# Tuning a minibinder against a HEAT repeat protein

The target is a HEAT repeat-containing protein from Streptosporangiales.

Target sequence: MQTQTGDDLMARVLAHANDDDVLGSAANDLLEEVFAGYPVDNLRRLLRSDHEKIVRTGAWLLSELGELAAPLADELPALLASPLRQVRFFAVEAVLNAGDADGPLAARALALVRDGDDAVRWKVLSFLSAAETEQLAAGAEALEDAELKGLTEWLVRLDSEEVDPREVVARLEGGDRTARMFAAAAAARLSDEDDTNLLAHAATAEDEEIRSFALEQLDDLQ

Starting minibinder: MRRRFFRFFRRLIRELLDRLREEGGDFSDLEDFFFAYVFPHTRDPSIRSRLRRRFLQFLFFLRD

The two are predicted to dock like this:
Amino acid sequence: MQTQTGDDLMARVLAHANDDDVLGSAANDLLEEVFAGYPVDNLRRLLRSDHEKIVRTGAWLLSELGELAAPLADELPALLASPLRQVRFFAVEAVLNAGDADGPLAARALALVRDGDDAVRWKVLSFLSAAETEQLAAGAEALEDAELKGLTEWLVRLDSEEVDPREVVARLEGGDRTARMFAAAAAARLSDEDDTNLLAHAATAEDEEIRSFALEQLDDLQ
Amino acid sequence: MRRRFFRFFRRLIRELLDRLREEGGDFSDLEDFFFAYVFPHTRDPSIRSRLRRRFLQFLFFLRD
């Protein structure tokens, strides 16, 4: 429902983008208003702004809304291609949190495993480790890049079949960085509180990025 | 559930920001305050992990 409170918060975000205290407070309060029924479509004003901090705010809100962000799914392709690393990061999170099997969106998010920014790549690792099998399968179908398609299909297969852990270790130790990233996600998908061997192995990787990811995943299991 | 955690997190952020305003702190102190006084008192490991992640993501949208 359109409210004066929600309208005032939108105006505050738009007017105070360069004041972190005001922006953070207004954005958090605006998120609450959207959960209370403030129209999610109003967030398009933020997503389409020329101001970097305002676009970042819109992308963060989208990522926090989960399924409520569904009416804004048409904005996600542009956000995934944004020159702003925070926007790409939150767009990947938004695809994950929406959870539907939109193949083209999943494929766009998965391609960011090769992103130049380490935070974006980390969020794609999180996507790969946490996404439902159906979302990954839809992404694999839509992917045109043969390597990404094959690695994504491999993850889907791991969810449904008995796994030889040597497949994961071989990719973790291989020469292809993209395959090592997928293998780190595979270690996370196959590990639980009773069997952390693959994550423990990934935590010894020469790639700091993979080590850090594995250590965080192990911490999440405690 | 996911919905309960997100509501809890939003209330927490509001309370932290209100506290910083009352004490005259600034936003750069928010991270220190969270890790000194909030995070160590969260007992459930799965909630602790989600809380840390969401808090760091909140800071990521605001700060470079």

Every structure and binding outcome here is a computer prediction, and none has been measured in the lab.

## Round 1: Ile13Asn

What happens when a polar amide replaces isoleucine in the binder's first helix?

Result: Ile13Asn is predicted to be deleterious. Ile13 rests against the target's Asn28, whereas asparagine only grazes it. The binder's Arg10 and Arg54 also lose salt bridges to the target's Glu32 and Glu93. Although the target residue is polar, a hydrophobic partner seems to fit it better.

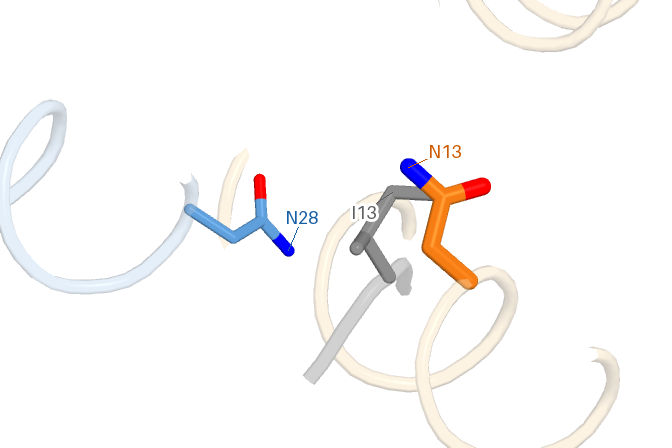
Ile13Asn beside the target's Asn28, with the old side chain in gray, the new one in orange and target residues in blue. In every panel, a dashed line is a polar contact in that particular model; some don't hold up in repeat predictions, and the text doesn't count them.

## Round 2: Phe61Gln

Can glutamine stand in for an aromatic ring in the third helix?

Result: Phe61Gln is a far poorer predicted binder. Phe61 nestles among the target's Leu23, Ala27, Thr57, Trp60 and Phe90, and its backbone hydrogen-bonds to the target's Arg56. With glutamine, the binder cannot be placed reliably. An amide is probably a poor match for this largely hydrophobic pocket.

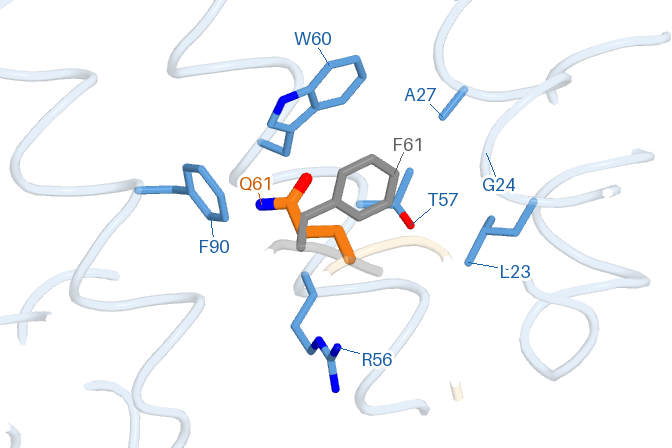
Phe61Gln overlaid on the earlier pose, with the target's Leu23, Ala27, Thr57, Trp60 and Phe90.

## Round 3: Leu17Arg

How does a positive charge fare at position 17 of the first helix?

Result: Leu17Arg is expected to be a weaker binder. Leu17 lies against the target's Ser25. Arginine brushes the target's Asp21, Gly24 and Ser25 without forming a salt bridge, and the binder's Arg54 loses its pairing with the target's Glu93. This patch appears to reward close packing more than charge.

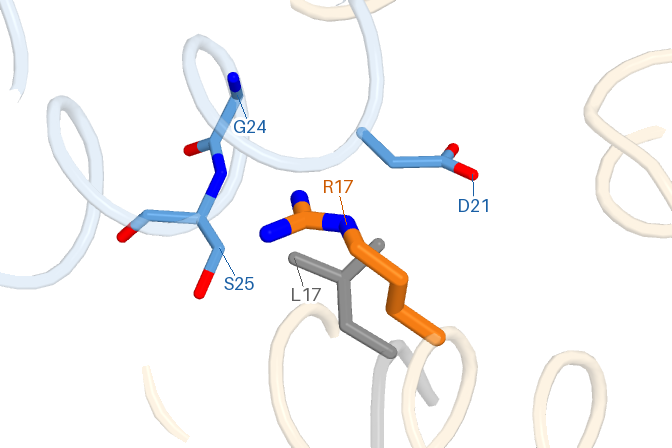
Leu17Arg near the target's Asp21, Gly24 and Ser25.

## Round 4: Phe61Val

What does a small hydrophobic residue do at position 61?

Result: Phe61Val is predicted to be strongly deleterious. No dependable complex emerges. Valine is short and branched, and likely cannot fill the space that phenylalanine occupies between the target's Thr57, Trp60 and Phe90. Being nonpolar is apparently not enough.

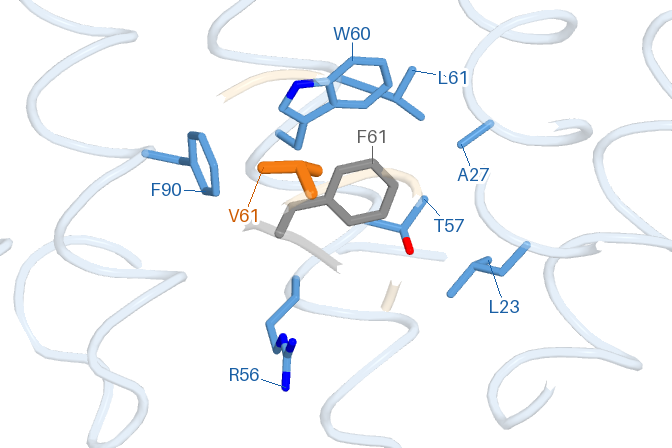
Phe61Val overlaid on the earlier pose, with the target's Ala27, Thr57, Trp60 and Phe90.

## Round 5: Phe6Arg, Ser49Thr, Arg52Leu and Phe58Met

What comes of one substitution in the first helix and three in the third?

Result: This variant is far inferior by the score, and its position on the target is uncertain. Beforehand, the binder's Phe58 sits against the target's Gly24 and Trp60, and its Ser49 hydrogen-bonds to the target's Asp220. Phe6 and Arg52 only skim the target's Glu64 and Glu216, respectively. Losing the Phe58 ring could matter, but the four effects cannot be separated.

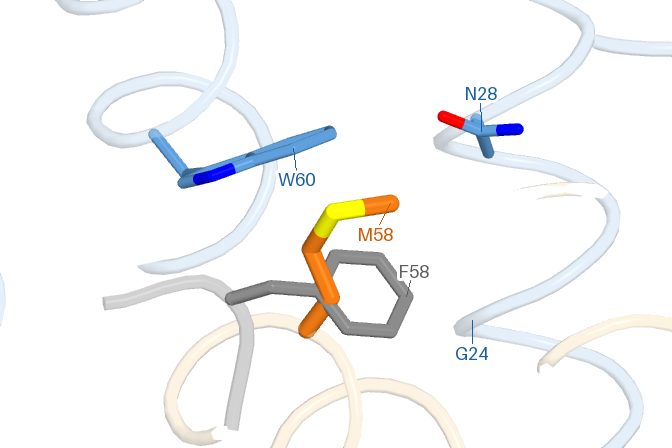
Phe58Met overlaid on the earlier pose, with the target's Gly24, Asn28 and Trp60.

## Round 6: Phe27Val

How does the second helix respond when phenylalanine becomes valine?

Result: Phe27Val is predicted to be beneficial, and it becomes the best design so far. Phe27 leans on the target's Asp20 and Asp21. Valine keeps the Asp20 contact and the backbone hydrogen bond to Asp21, but no longer packs against Asp21. The binder's Arg53 also loses its salt bridge to the target's Asp220. These losses do not explain the gain, though an acidic patch may have little use for a large ring.

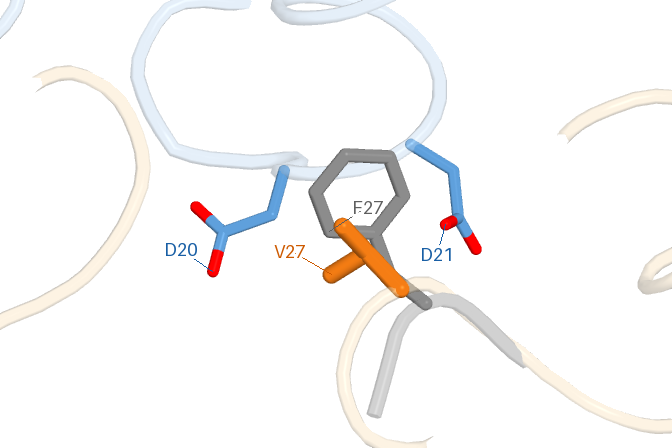
Phe27Val beside the target's Asp20 and Asp21.

## Round 7: Phe9Tyr

Does adding a hydroxyl to Phe9, in the first helix, make a difference?

Result: Phe9Tyr is a poorer predicted binder than the best design so far. Phe9 has no consistent contact with the target, and tyrosine makes only a glancing one with the target's Glu64. The contacts offer no clear reason for the decline.

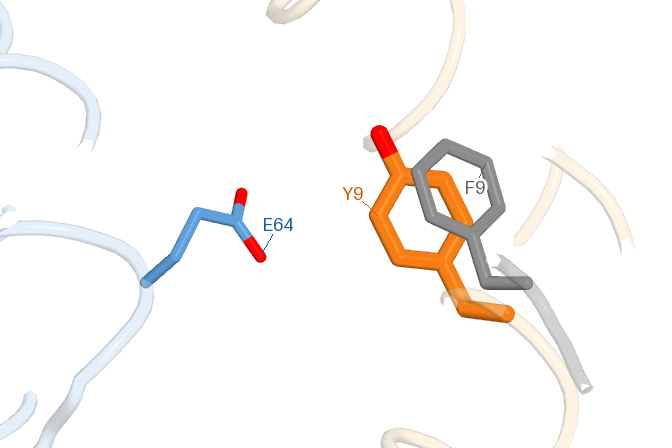
Phe9Tyr near the target's Glu64.

## Round 8: Arg63Trp

What is the effect of tryptophan at the end of the third helix?

Result: Arg63Trp is expected to be a much weaker binder. In the best design so far, Arg63 sits at the fringe of the target's Asp20, Arg56 and Gln86. With tryptophan, no convincing binding mode is found. Such light contacts hardly account for the drop, but a bulky, rigid ring may be hard to accommodate here.

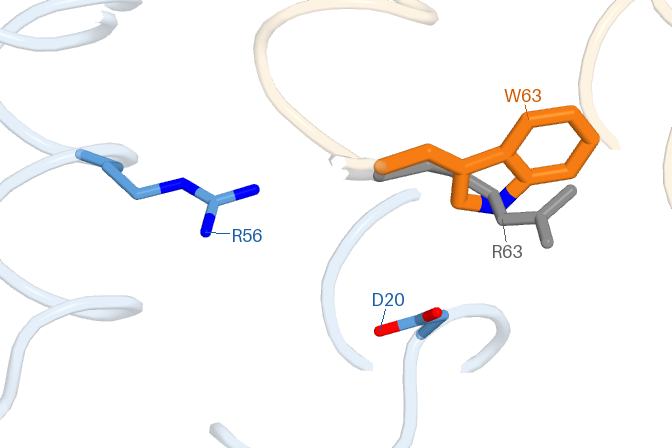
Arg63Trp with the target's Asp20 and Arg56.

## Round 9: Leu17Phe

How does an aromatic ring compare with leucine at position 17?

Result: Leu17Phe is superior by the score and joins Val27 in the best design so far. Where leucine covers only the target's Ser25, phenylalanine spreads over Asp21, Gly24 and Ser25. Glycine has no side chain, so it plausibly leaves a shallow surface on which a flat ring can lie. The binder's Arg53 also gains salt bridges to the target's Glu216 and Asp220, while Phe61 slips away from the target's Leu23.

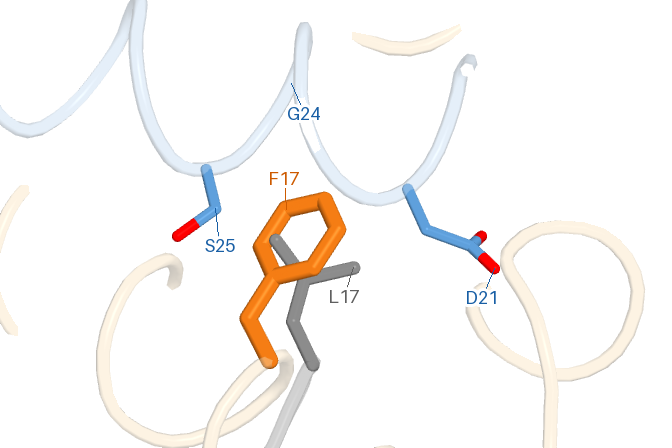
Leu17Phe with the target's Asp21, Gly24 and Ser25.

## Round 10: Arg14Tyr

What follows from trading a charge in the first helix for tyrosine?

Result: The substitution is predicted to be deleterious. Arg14 only lightly meets the target's Asn28 and Asp29, and tyrosine makes a hydrogen bond to Asp29. However, the binder's Arg10 now pairs with Asp29, giving up its packing against the target's Leu31 and Phe35 and its backbone bond to Asn28. That rearrangement may cost more than the new contacts return, even with the binder's Phe6 reaching Phe35 and its Arg21 pairing with the target's Asp21.

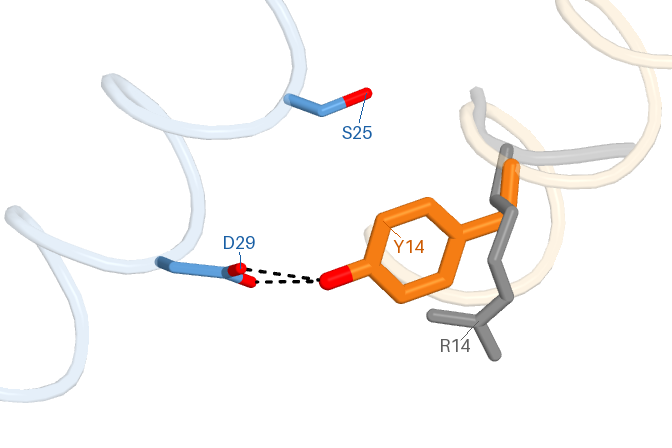
Arg14Tyr near the target's Ser25 and Asp29, with the old binder overlaid on the new pose.

## Round 11: Phe61Met

How does methionine fare at position 61?

Result: Phe61Met is predicted to be neutral, so the best design so far keeps phenylalanine. Methionine retains the contacts with the target's Thr57, Trp60 and Phe90 and the backbone bond to Arg56, but loses Ala27. Nearby, the binder's Asp64 gains hydrogen bonds to the target's Arg85 and Gln86. Set beside glutamine and valine, this suggests that the pocket needs a large nonpolar side chain, aromatic or not.

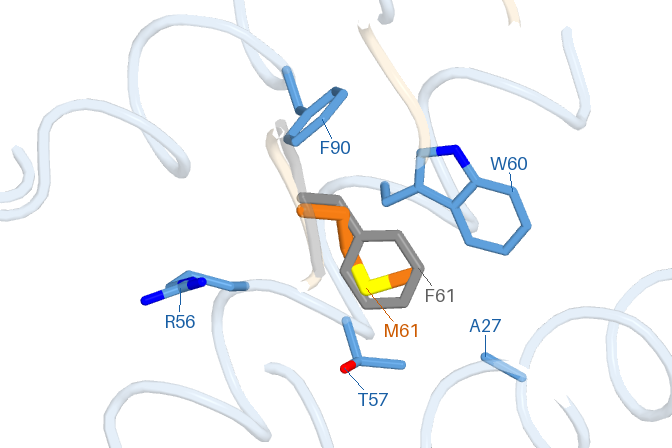
Phe61Met among the target's Ala27, Arg56, Thr57, Trp60 and Phe90.

## Round 12: Leu62Ala

What happens when Leu62, in the third helix, is trimmed to alanine?

Result: Leu62Ala is a far poorer predicted binder. Leu62 fits against the target's Asp20, Leu23 and Gly24, with a backbone hydrogen bond to the target's Lys53. The alanine variant has no trustworthy docked arrangement. Alanine could still make the backbone bond, so the missing hydrophobic bulk is the likelier cause.

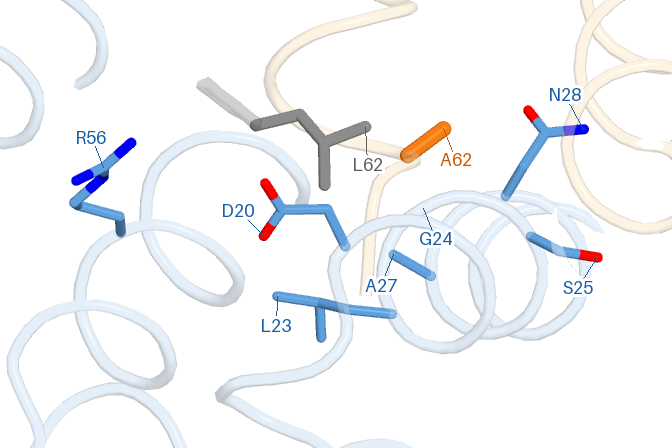
Leu62Ala overlaid on the earlier pose, with the target's Asp20, Leu23 and Gly24.

## Round 13: Phe17Tyr, Asp26Tyr, Arg54His and Phe61Val

How do these substitutions, spread along the binder, behave together?

Result: The combination is predicted to be highly deleterious, and the complex cannot be modelled with confidence. It alters the ring lying over the target's Gly24, a loop residue that grazes the target's Asp21, and the arginine that pairs with the target's Glu64 and Glu93. It also includes Phe61Val, which caused a large drop alone in round 4. That could be sufficient here, leaving the other effects unknown.

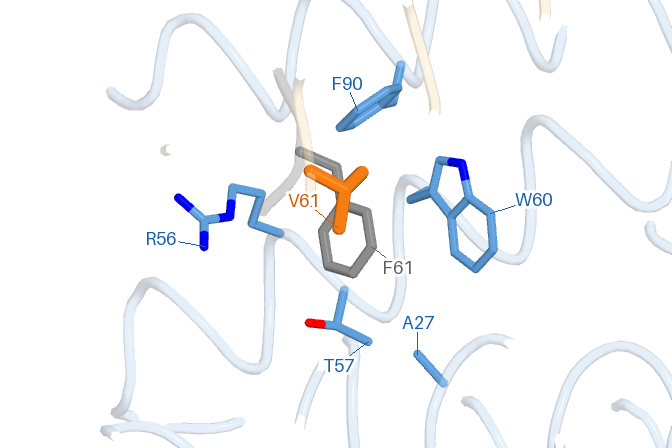
Phe61Val with the target's Ala27, Arg56, Thr57, Trp60 and Phe90.

## Round 14: Arg14Lys

Does it matter which basic residue occupies position 14?

Result: Arg14Lys is about level by the score and is not carried forward. Lysine forms a salt bridge with the target's Asp29, which arginine only approaches in the best design so far. Exposed salt bridges often add little because water competes for both charges. Given the tyrosine result, a flexible, positive side chain seems to suit this position.

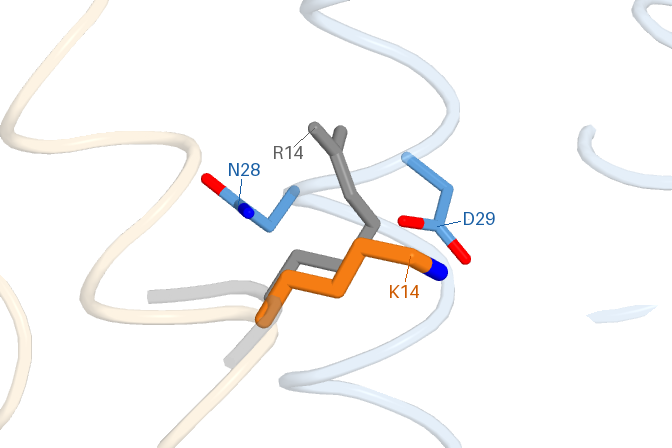
Arg14Lys beside the target's Asn28 and Asp29.

## Round 15: Asp26Pro, Phe61Tyr, Leu62Phe and Arg63Met

What does a loop proline do alongside three consecutive substitutions in the third helix?

Result: This design is expected to be a much weaker binder, and it yields no reliable pose. Asp26 and Arg63 have only marginal contacts beforehand, while Phe61 fills the pocket by the target's Trp60 and Leu62 rests on the target's Leu23. Enlarging both may crowd the site, and proline may strain the loop, but no single cause can be identified.

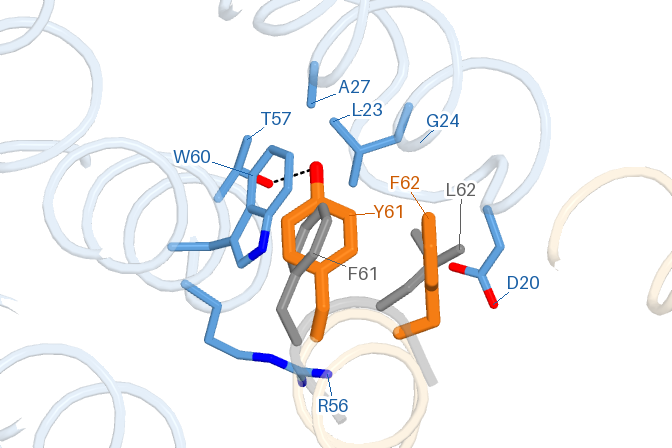
Phe61Tyr and Leu62Phe with the target's Asp20, Leu23, Gly24, Thr57 and Trp60.

## Round 16: Phe60His

Can histidine take the place of Phe60 in the third helix?

Result: Phe60His is far inferior by the score. The binder's Phe60 is surrounded by the target's Arg85, Gln86, Phe89, Phe90 and Ala119. With histidine, the prediction does not settle on a credible complex. The smaller, more polar ring probably complements the target's two phenylalanines poorly.

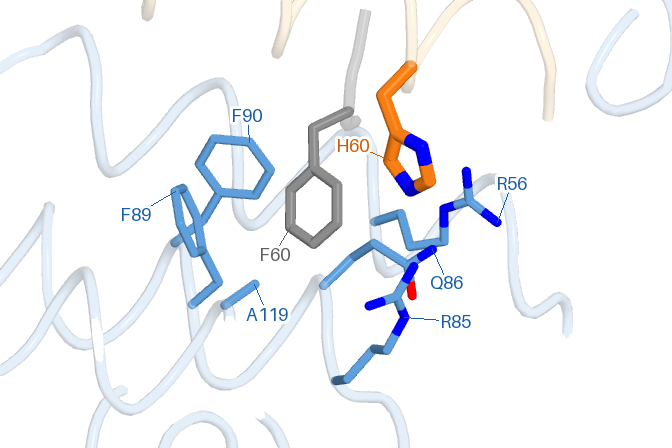
Phe60His overlaid on the earlier pose, with the target's Arg85, Gln86, Phe89, Phe90 and Ala119.

## Round 17: Phe6Met, Arg10Ile, Gln57Glu and Asp64Asn

What is the effect of changing the first helix, the third helix and the last residue together?

Result: The variant is a better predicted binder, and all four substitutions enter the best design so far. Met6 settles against the target's Phe35 and Glu64, where Phe6 had no lasting contact. Ile10 keeps arginine's packing on the target's Leu31, Glu32 and Phe35 and its backbone bond to Asn28. The salt bridge to Glu32 passes to the binder's Arg14.

Glu57 stays against the target's Phe89 and turns a hydrogen bond with the target's Lys123 into a salt bridge, though it lies near the like charges of the target's Glu64 and Glu93. The binder's Asn64 makes a backbone hydrogen bond to the target's Gln86, where aspartate only skirted Arg56 and Arg85. Any of these could contribute, and none is tested alone.

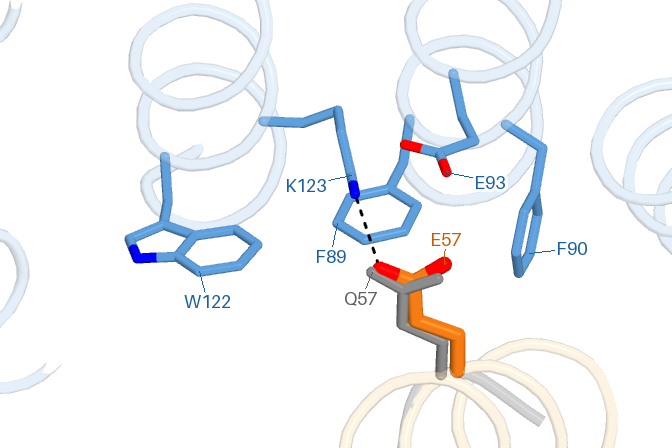
Gln57Glu with the target's Phe89, Phe90, Glu93, Trp122 and Lys123.

## Round 18: Phe17Tyr

On its own, what does a hydroxyl on the ring at position 17 do?

Result: Phe17Tyr is predicted to be deleterious, so phenylalanine stays. Tyrosine covers the same target residues, Asp21, Gly24 and Ser25, and adds a hydrogen bond to the backbone of the target's Asp20. Meanwhile, the binder's Leu62 loses its packing against Asp20. The new bond may not repay that loss and the cost of drawing a hydroxyl out of water.

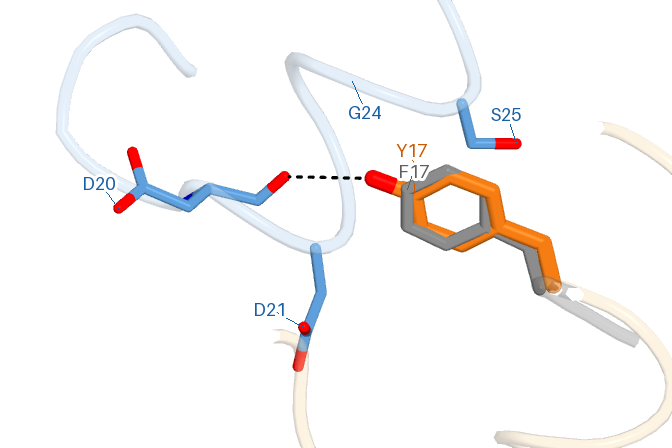
Phe17Tyr with the target's Asp20, Asp21, Gly24 and Ser25.

## What this target wants from a binder

The best design overall comes from round 17 and carries Phe6Met, Arg10Ile, Leu17Phe, Phe27Val, Gln57Glu and Asp64Asn. It is a far better predicted binder than the starting design, with a confidently modelled interface.

Final sequence: MRRRFMRFFIRLIRELFDRLREEGGDVSDLEDFFFAYVFPHTRDPSIRSRLRRRFLEFLFFLRN

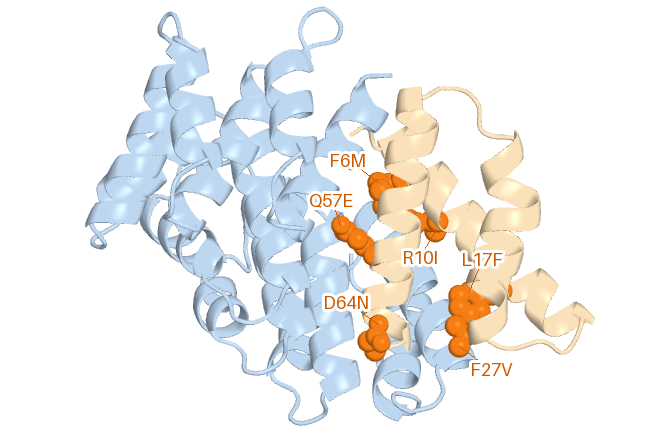
The final complex, with the target in pale blue, the binder in pale orange and side chains that differ from the start as orange spheres.

Above all, the predictions favor large hydrophobic residues near the end of the binder's third helix. They prefer phenylalanine at 60 against the target's Phe89 and Phe90, phenylalanine or methionine at 61 by the target's Trp60, and leucine at 62 against the target's Leu23. The binder's Phe58 adjoins this cluster, though it is never changed alone.

Along the first helix, the predictions favor isoleucine at 13 against the target's Asn28, phenylalanine at 17 over the target's Gly24, and arginine or lysine at 14 near the target's Asp29. Valine is preferred to phenylalanine at 27, in the second helix. Met6, Ile10, Glu57 and Asn64 are supported only as a group. The binder's Arg53 pairs with the target's Glu216 and Asp220, and its Arg54 with the target's Glu64 and Glu93, but neither is tested separately.

The predictions argue against the smaller or more polar residues tried at binder positions 13 and 60 to 62, tyrosine at 9, 14 or 17, arginine at 17, and tryptophan at 63. They favor preserving close nonpolar packing over adding a hydrogen bond at its expense.